Client: Which surface of the target does this binder cover?

Consultant: The target is a core-binding (CB) domain-containing protein from Enterobacteriaceae. The binder, a helical minibinder of 70 residues, lies mainly across two target helices and the loops that follow them.

Client: The target sequence is: MSKNIFSYAEFYGFLQALPDLGIVPEATARNLKESSLRLFNVTSPLPETDIRDLDVNEVVGDYKMFSSVDVSRATIQSYKSRLLSAIQKFVEFQQLKYGVVMESIPQEESVKPKRRKRVDGKHENALEAIKTFALPIPIRDGLILRIENMPMDLSFDEAERIATIIKSFAIK

The starting binder is: SDREAEEAALQSEQRTLIRKGREVYREIEEAFARNGGDEEDPEAVALVEIFEFLHNQIQEVIARIEALQQ

Backbone model:
């Protein structure tokens, strides 16, 4: 029933409308919209998230980490600056629209920065038959993990690689 | 709508994949800290392959979300 007028859902709608609102020049509006939505395509906040509480450093960090292209530090800083500007304009717009005064107690807030912070392989064919064996590993009652083609000449490094891969899928 | 429900499900999957990717990335950083930046280290190689798998999955989810938003 009471809606958060500063929610991400409201901010998303504001960004979509921004080129038509006349608050900024149209080219500026398109740049703010495009850069902000590009960030959110990687990290999409929950619709009810209060945009004033958004961790902008986490958003741009996720974008840099998961972007399909190598993104320069200058570009990241530009996207961060544009997102902060868009948020500020949104907050001001909503305050005017709904008559929220600066000195009344809104639920205030500050954005809190938080922490923090990387590859490819090769394959080759073998000509000779490598002897293999089935290795049953009992994990729990009623469950045996079977490795059907365990090489007889498995190296320590190969075993470590297998263990690392398996561990990354374990539930913590 | 069905489209909105599909978009929300994809966004939830995206958030989960991002969380897993951050965890693997941190493990890569820790592995490099332990081994002095050795890119041939088997643990680092395995973690990087997993990160690349997650990265590809995230790109596929992003593309599906973008298609729904057109």
């Amino acid at each position: 029933m009471s809606k958060n007028i500063f929610s991400y859902a409201e901010f998303y709608g504001f960004l979509q409308a921004l080129p038509d609102l006349g608050i900024v020049p149209e080219a500026t509006a398109r740049n703010l919209k495009e850069s902000s939505l590009r960030l959110f395509n990687v990290t999409s906040p929950l619709p009810e998230t209060d945009i004033r509480d958004l961790d902008v450093n986490e958003v741009v960090g996720d974008y840099k980490m998961f972007s399909s292209v190598d993104v320069s530090r200058a570009t990241i800083q530009s996207y961060k600056s544009r997102l902060l500007s868009a948020i500020q304009k949104f907050v001001e717009f909503q305050q005017l629209k709904y008559g929220v005064v600066m000195e009344s107690i809104p639920q205030e807030e500050s954005v809190k920065p938080k922490r923090r912070k990387r590859v490819d392989g090769k394959h080759e064919n073998a000509l000779e038959a490598i002897k293999t064996f089935a290795l049953p590993i009992p994990i729990r009652d009623g469950l045996i993990l079977r490795i059907e083609n365990m090489p007889m000449d498995l190296s320590f490094d190969e075993a470590e690689r297998i263990a690392t891969i398996i561990k990354s899928f374990a539930i913590k | 709508s069905d489209r909105e429900a599909e978009e929300a499900a994809l966004q939830s999957e995206q958030r989960t994949l991002i969380r897993k990717g951050r965890e693997v990335y941190r493990e890569i950083e820790e592995a490099f800290a332990r081994n002095g930046g050795d890119e041939e280290d088997p643990e680092a190689v395995a973690l990087v392959e997993i990160f690349e798998f997650l990265h590809n999955q995230i790109q596929e989810v992003i593309a599906r979300i973008e298609a729904l938003q057109q």

Consultant: All the structures and outcomes we discuss are model predictions, with no experiment behind them.

Client: Binder Glu66, on helix 2, hydrogen bonds to target Asn41 and rests against it. Is E66H likely to hurt the interaction?

Consultant: No, predicted binding stays about the same. This candidate has no reliable pose, so I can't say what histidine touches. The starting design stays.

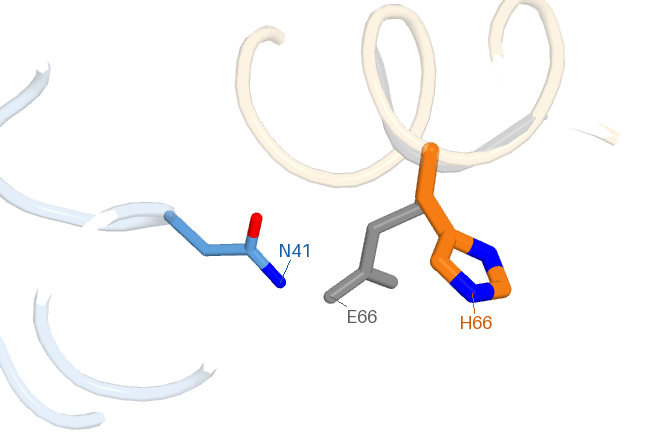
E66H beside target Asn41, with the old side chain gray, the new one orange and target residues blue. Throughout, dashed lines are the polar contacts of just the one model drawn; the description keeps to bonds found in a majority of the models.

Client: Binder Glu52, also on helix 2, has no lasting target contact. Is E52Q a stronger or weaker binder?

Consultant: Neither, it is predicted to be about on par, so we leave it. Glutamine makes no lasting contact either, though the pose shifts and binder His55 loses its hydrogen bond to the backbone of target Ser67.

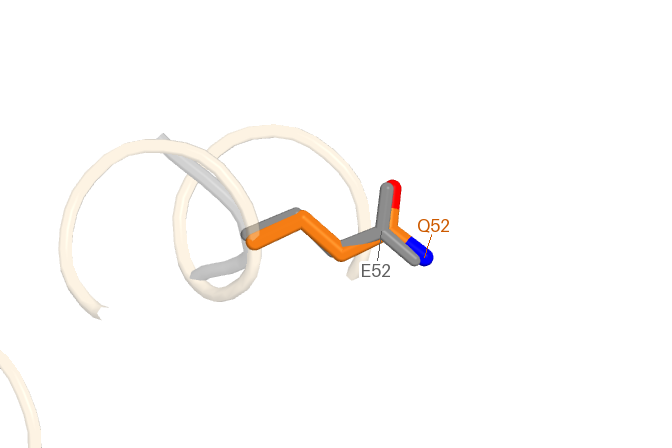
E52Q, with no target residue near enough to draw.

Client: Binder Glu29, on helix 1, makes no consistent contact either. What verdict would you give E29V?

Consultant: Unfavourable; predicted binding goes down. The pose is uncertain, and contacts don't explain the drop. Valine suits helices less well than glutamate, which may contribute.

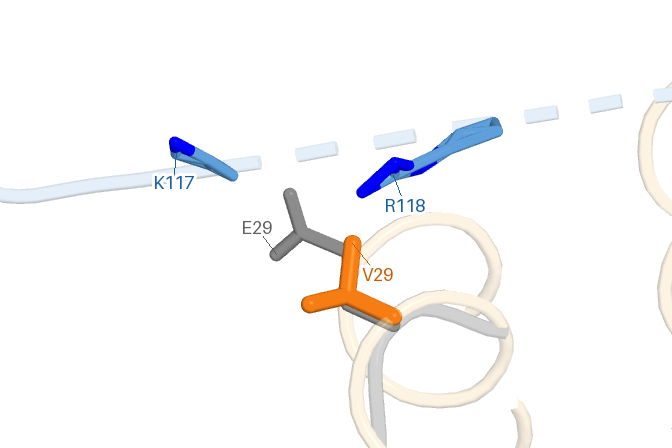
E29V with target Lys117 and Arg118.

Client: I'm deciding whether to order I28W. Binder Ile28, on helix 1, has no stable hold on the target. Better or worse?

Consultant: Neither, the prediction is about the same, so Ile28 stays. The pose moves, but even the large tryptophan ring finds no lasting partner.

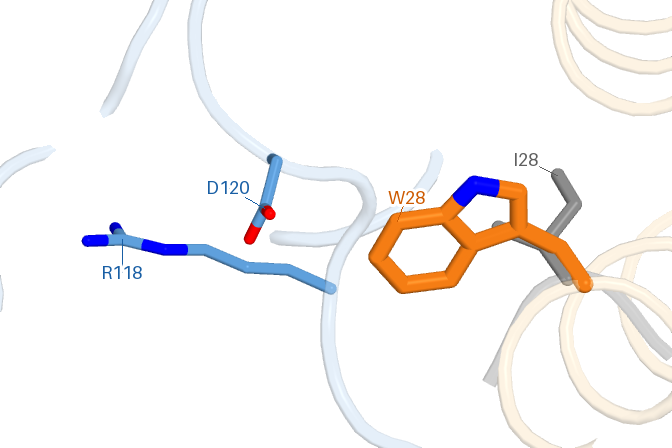
I28W with target Arg118 and Asp120.

Client: Binder Ile18, on helix 1, sits against target Val42 and Phe66. Would I18Y hurt?

Consultant: Yes, it is predicted to weaken binding. No dependable pose emerges, but a bulky ring with a polar tip may fit poorly between those two hydrophobic residues.

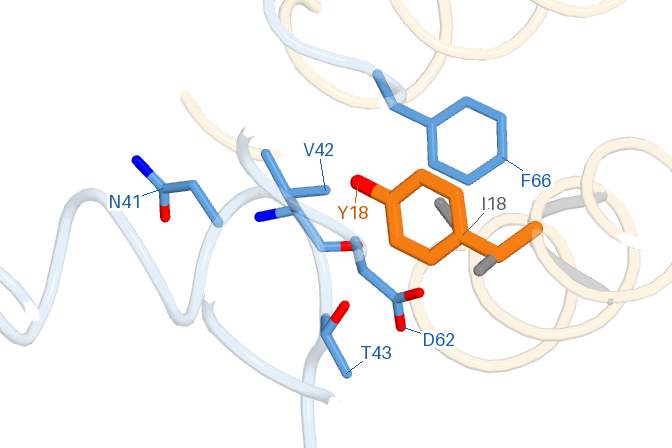
I18Y among target Val42, Thr43, Asp62 and Phe66.

Client: Take the same isoleucine, against Val42 and Phe66. Is I18V stronger or weaker?

Consultant: Stronger in the prediction, making it the best design so far. The pose shifts, and valine lies against target Asp62 and Phe66. Binder Arg15 gains a hydrogen bond to target Ser44, and binder Gln69 replaces Glu66 in bonding to target Asn41. Given the tyrosine result, I infer that space is tight and a smaller hydrophobic group lets the helix settle.

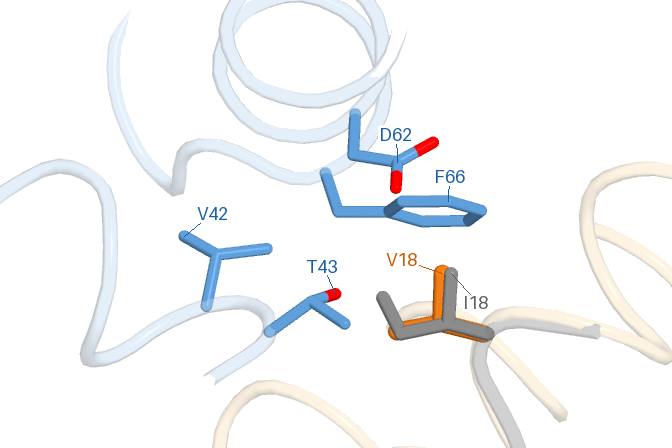
I18V among target Val42, Thr43, Asp62 and Phe66.

Client: With Val18 in place, what is your verdict on I58T? Binder Ile58, on helix 2, presses against target Phe66.

Consultant: Very unfavourable; predicted binding falls sharply. There is no trustworthy pose to inspect. Threonine is smaller and carries a hydroxyl, so it probably covers the aromatic ring poorly.

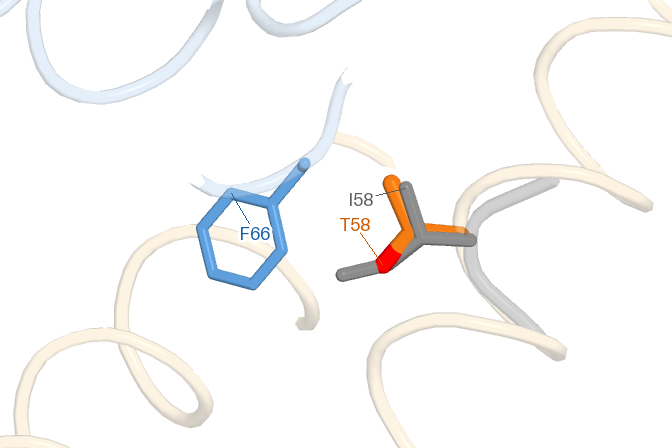
I58T beside target Phe66.

Client: Binder Arg22, on helix 1, forms salt bridges with target Glu58 and Asp62. If I order R22P, should I expect better or worse binding?

Consultant: Much worse, by the prediction, and its pose is unresolved. Proline removes the positive charge and lacks the backbone hydrogen that a helix needs, so both the salt bridges and the helix probably suffer.

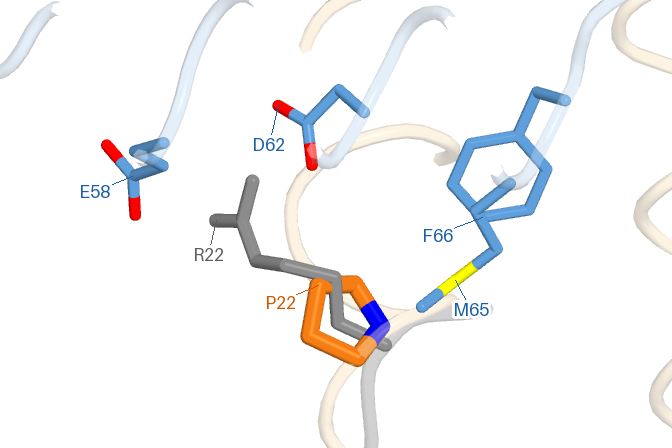
R22P with target Glu58, Asp62, Met65 and Phe66.

Client: Is R22K likely to hurt, given that arginine's salt bridges to Glu58 and Asp62?

Consultant: No, it is predicted to help a great deal, and becomes the best design so far. Lysine keeps both salt bridges and also nestles against target Asp62 and Phe66. Its slimmer end probably delivers the charge while letting its hydrocarbon stem lie closer to the ring.

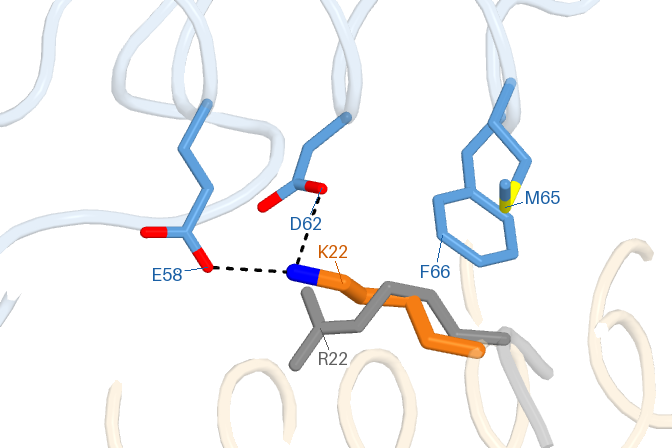
R22K with target Glu58, Asp62, Met65 and Phe66.

Client: We now carry Val18 and Lys22. Binder Gln69, at the end of helix 2, hydrogen bonds to target Tyr12 and Asn41. Is Q69R stronger or weaker?

Consultant: Weaker, as modelled. Arginine only grazes those two residues, and binder Val18 loses a contact with target Val42 that it has in the best design so far. The shorter, neutral amide seems better placed for those hydrogen bonds.

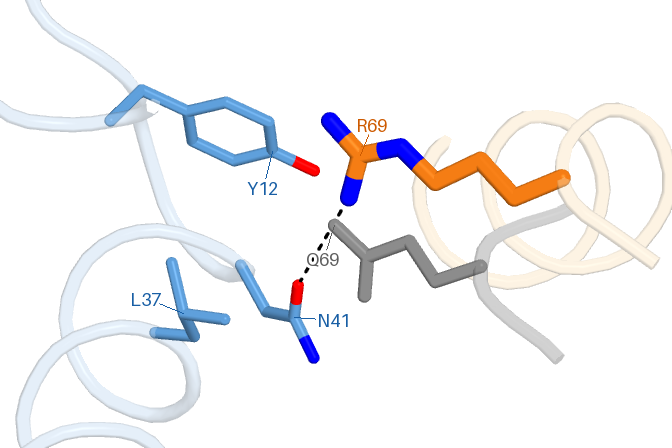
Q69R near target Tyr12, Leu37 and Asn41.

Client: Binder Gln59, on helix 2, hydrogen bonds to the backbone of target Phe66 and leans on Ser68. Your verdict on Q59H?

Consultant: Strongly unfavourable; computed binding drops a long way. Yet histidine bonds to the backbone of both Phe66 and Ser68, and touches Ser67 and Ser68. Elsewhere, binder Arg15 loses its bond to the target Ser44 backbone, and Val18 loses Val42. The rigid ring may satisfy its neighbours at the expense of helix 1.

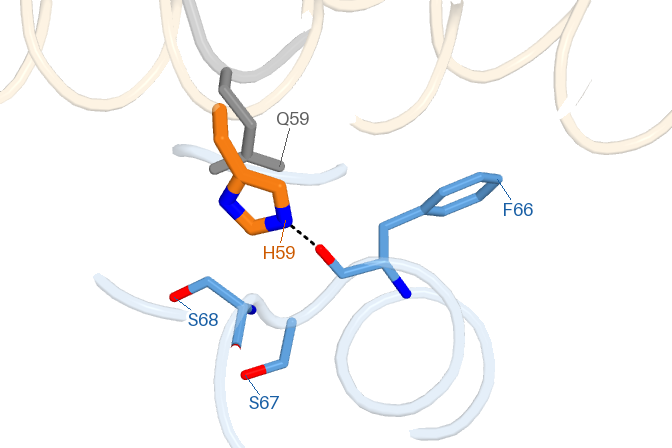
Q59H with target Phe66, Ser67 and Ser68.

Client: I'm considering ordering H55F. Binder His55, on helix 2, touches target Phe66 and hydrogen bonds to the Ser67 backbone. Better or worse?

Consultant: Better; predicted binding improves, and this becomes the best design so far. Phenylalanine gives up the hydrogen bond but spreads over target Phe66, Ser67 and Ser68. Binder Val18 picks up target Thr43 and Leu54 picks up Met152, while binder Phe51 leaves Met65 and Gln59 leaves Ser68. Nonpolar coverage here is apparently worth more than the bond.

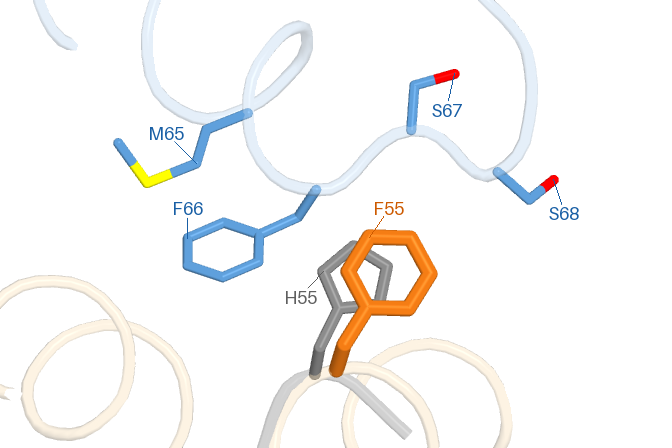
H55F with target Met65, Phe66, Ser67 and Ser68.

Client: With Phe55 added, binder Gln59 still bonds to the target Phe66 backbone. Would Q59F hurt?

Consultant: Yes, the predicted loss is large. Phenylalanine cannot make that bond and finds no lasting contact. Binder Ile62 gains target Asn41, but Val18 loses Thr43. As with histidine, a ring seems to fit badly here.

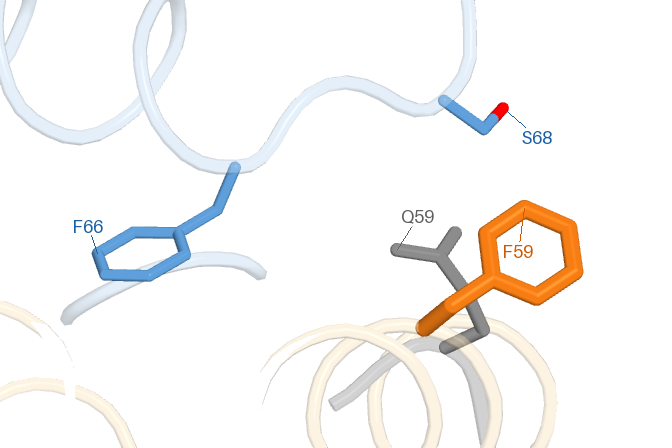
Q59F near target Phe66 and Ser68.

Client: Binder Ser12, on helix 1, has no regular target partner. Is S12D stronger or weaker?

Consultant: Neither, it is predicted to be about level, so Ser12 stays. Aspartate finds no partner either. Binder Gln11 gains target Ser44, while Gln14 loses its bond to the Val42 backbone, Val18 loses Thr43 and Leu54 loses Met152.

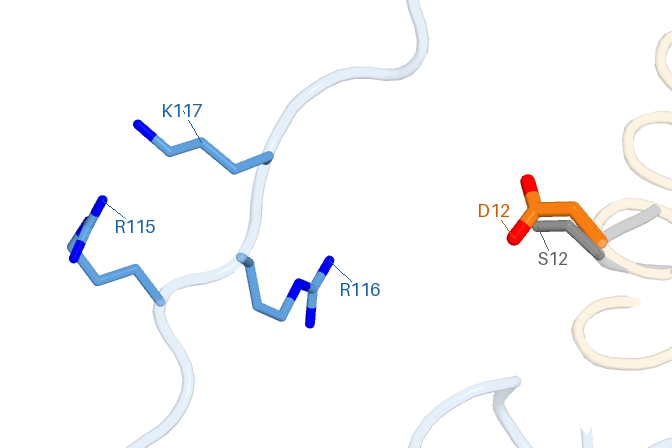
S12D with target Arg115, Arg116 and Lys117.

Client: Binder Lys20, on helix 1, just brushes target Met152. What verdict would you give K20R?

Consultant: Neutral; predicted binding is flat, and we keep lysine. Arginine holds no contact. The pose shifts, parting binder Ala46, Phe53 and Leu54 from target Pro136, Phe133 and Met152 respectively, which suggests that this second patch contributes less.

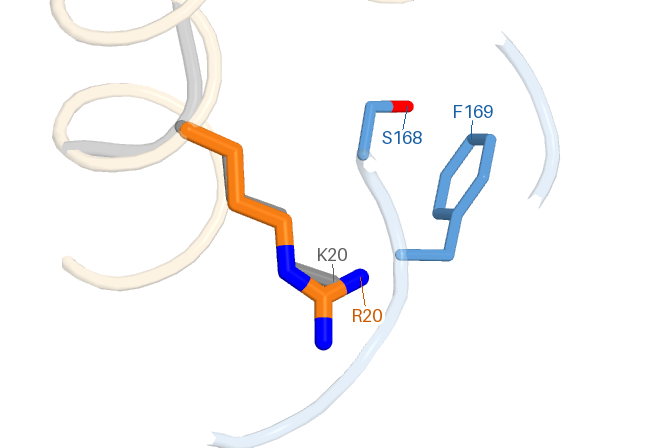
K20R with target Ser168 and Phe169.

Client: Should I order Q59L, replacing the binder glutamine that bonds to the target Phe66 backbone? Is it better or worse?

Consultant: Worse; predicted binding drops, though less than with either ring. Leucine touches target Ser68 but cannot make the hydrogen bond. Binder Val18 loses Thr43, and binder Arg64 comes near target Lys131, a like charge. The position appears to need both flexibility and a hydrogen bond donor.

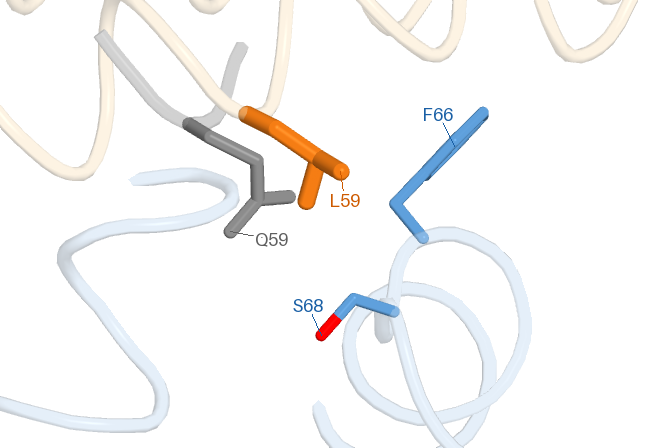
Q59L near target Phe66 and Ser68.

Client: Binder Gln69 now hydrogen bonds to target Asn41. Is Q69F likely to hurt?

Consultant: Yes, weaker binding is expected. The ring only skims target Tyr12 and Gln16. Binder Ile62 trades target Val42 for Asn41, and binder Arg64 again nears Lys131. As with arginine, losing the amide's hydrogen bonding is a plausible cause.

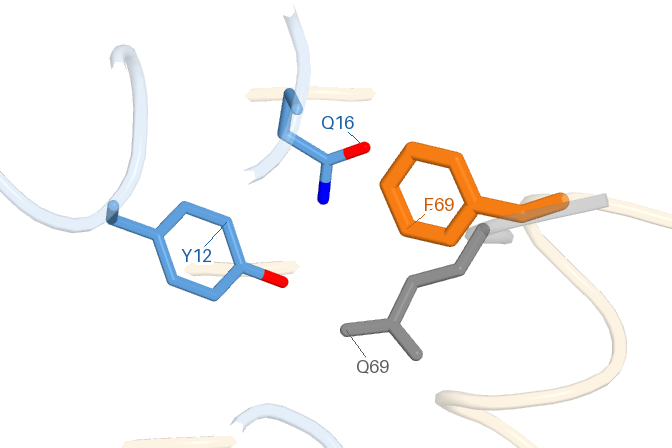
Q69F near target Tyr12 and Gln16.

Client: Which design is best overall?

Consultant: The one carrying I18V, R22K and H55F. It is predicted to bind far better than the start, and its modelled interface is confident.

Its sequence is: SDREAEEAALQSEQRTLVRKGKEVYREIEEAFARNGGDEEDPEAVALVEIFEFLFNQIQEVIARIEALQQ

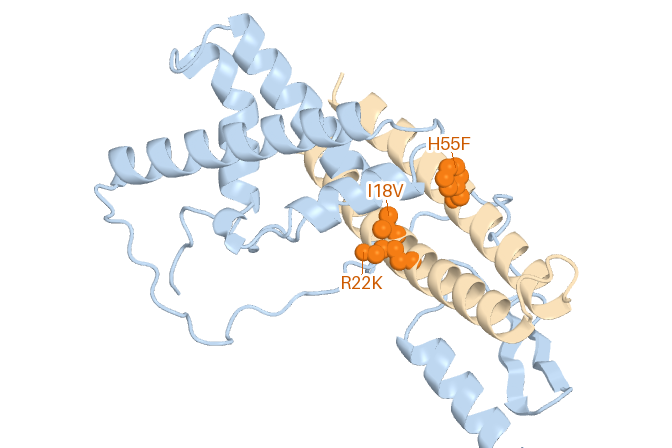
The final complex, with the target pale blue, the binder pale orange and the changed side chains as orange spheres.

Client: So what does this target want from a binder?

Consultant: The predictions favor nonpolar cover around target Phe66: a small valine at binder position 18, phenylalanine at 55 and isoleucine at 58, alongside Phe51. They favor lysine at 22, pairing with target Glu58 and Asp62 while touching that same ring. Around this centre they prefer glutamine at 59, for the Phe66 backbone, and at 69, for Asn41. Binder Gln14 and Arg15 also bond along the target from Asn41 to Pro45, though no candidate tests them.

They argue against bulk at 18, proline at 22, valine at 29, threonine at 58, rings or leucine at 59, and arginine or phenylalanine at 69. The changes tried at binder positions 12, 20, 28, 52 and 66 make little predicted difference.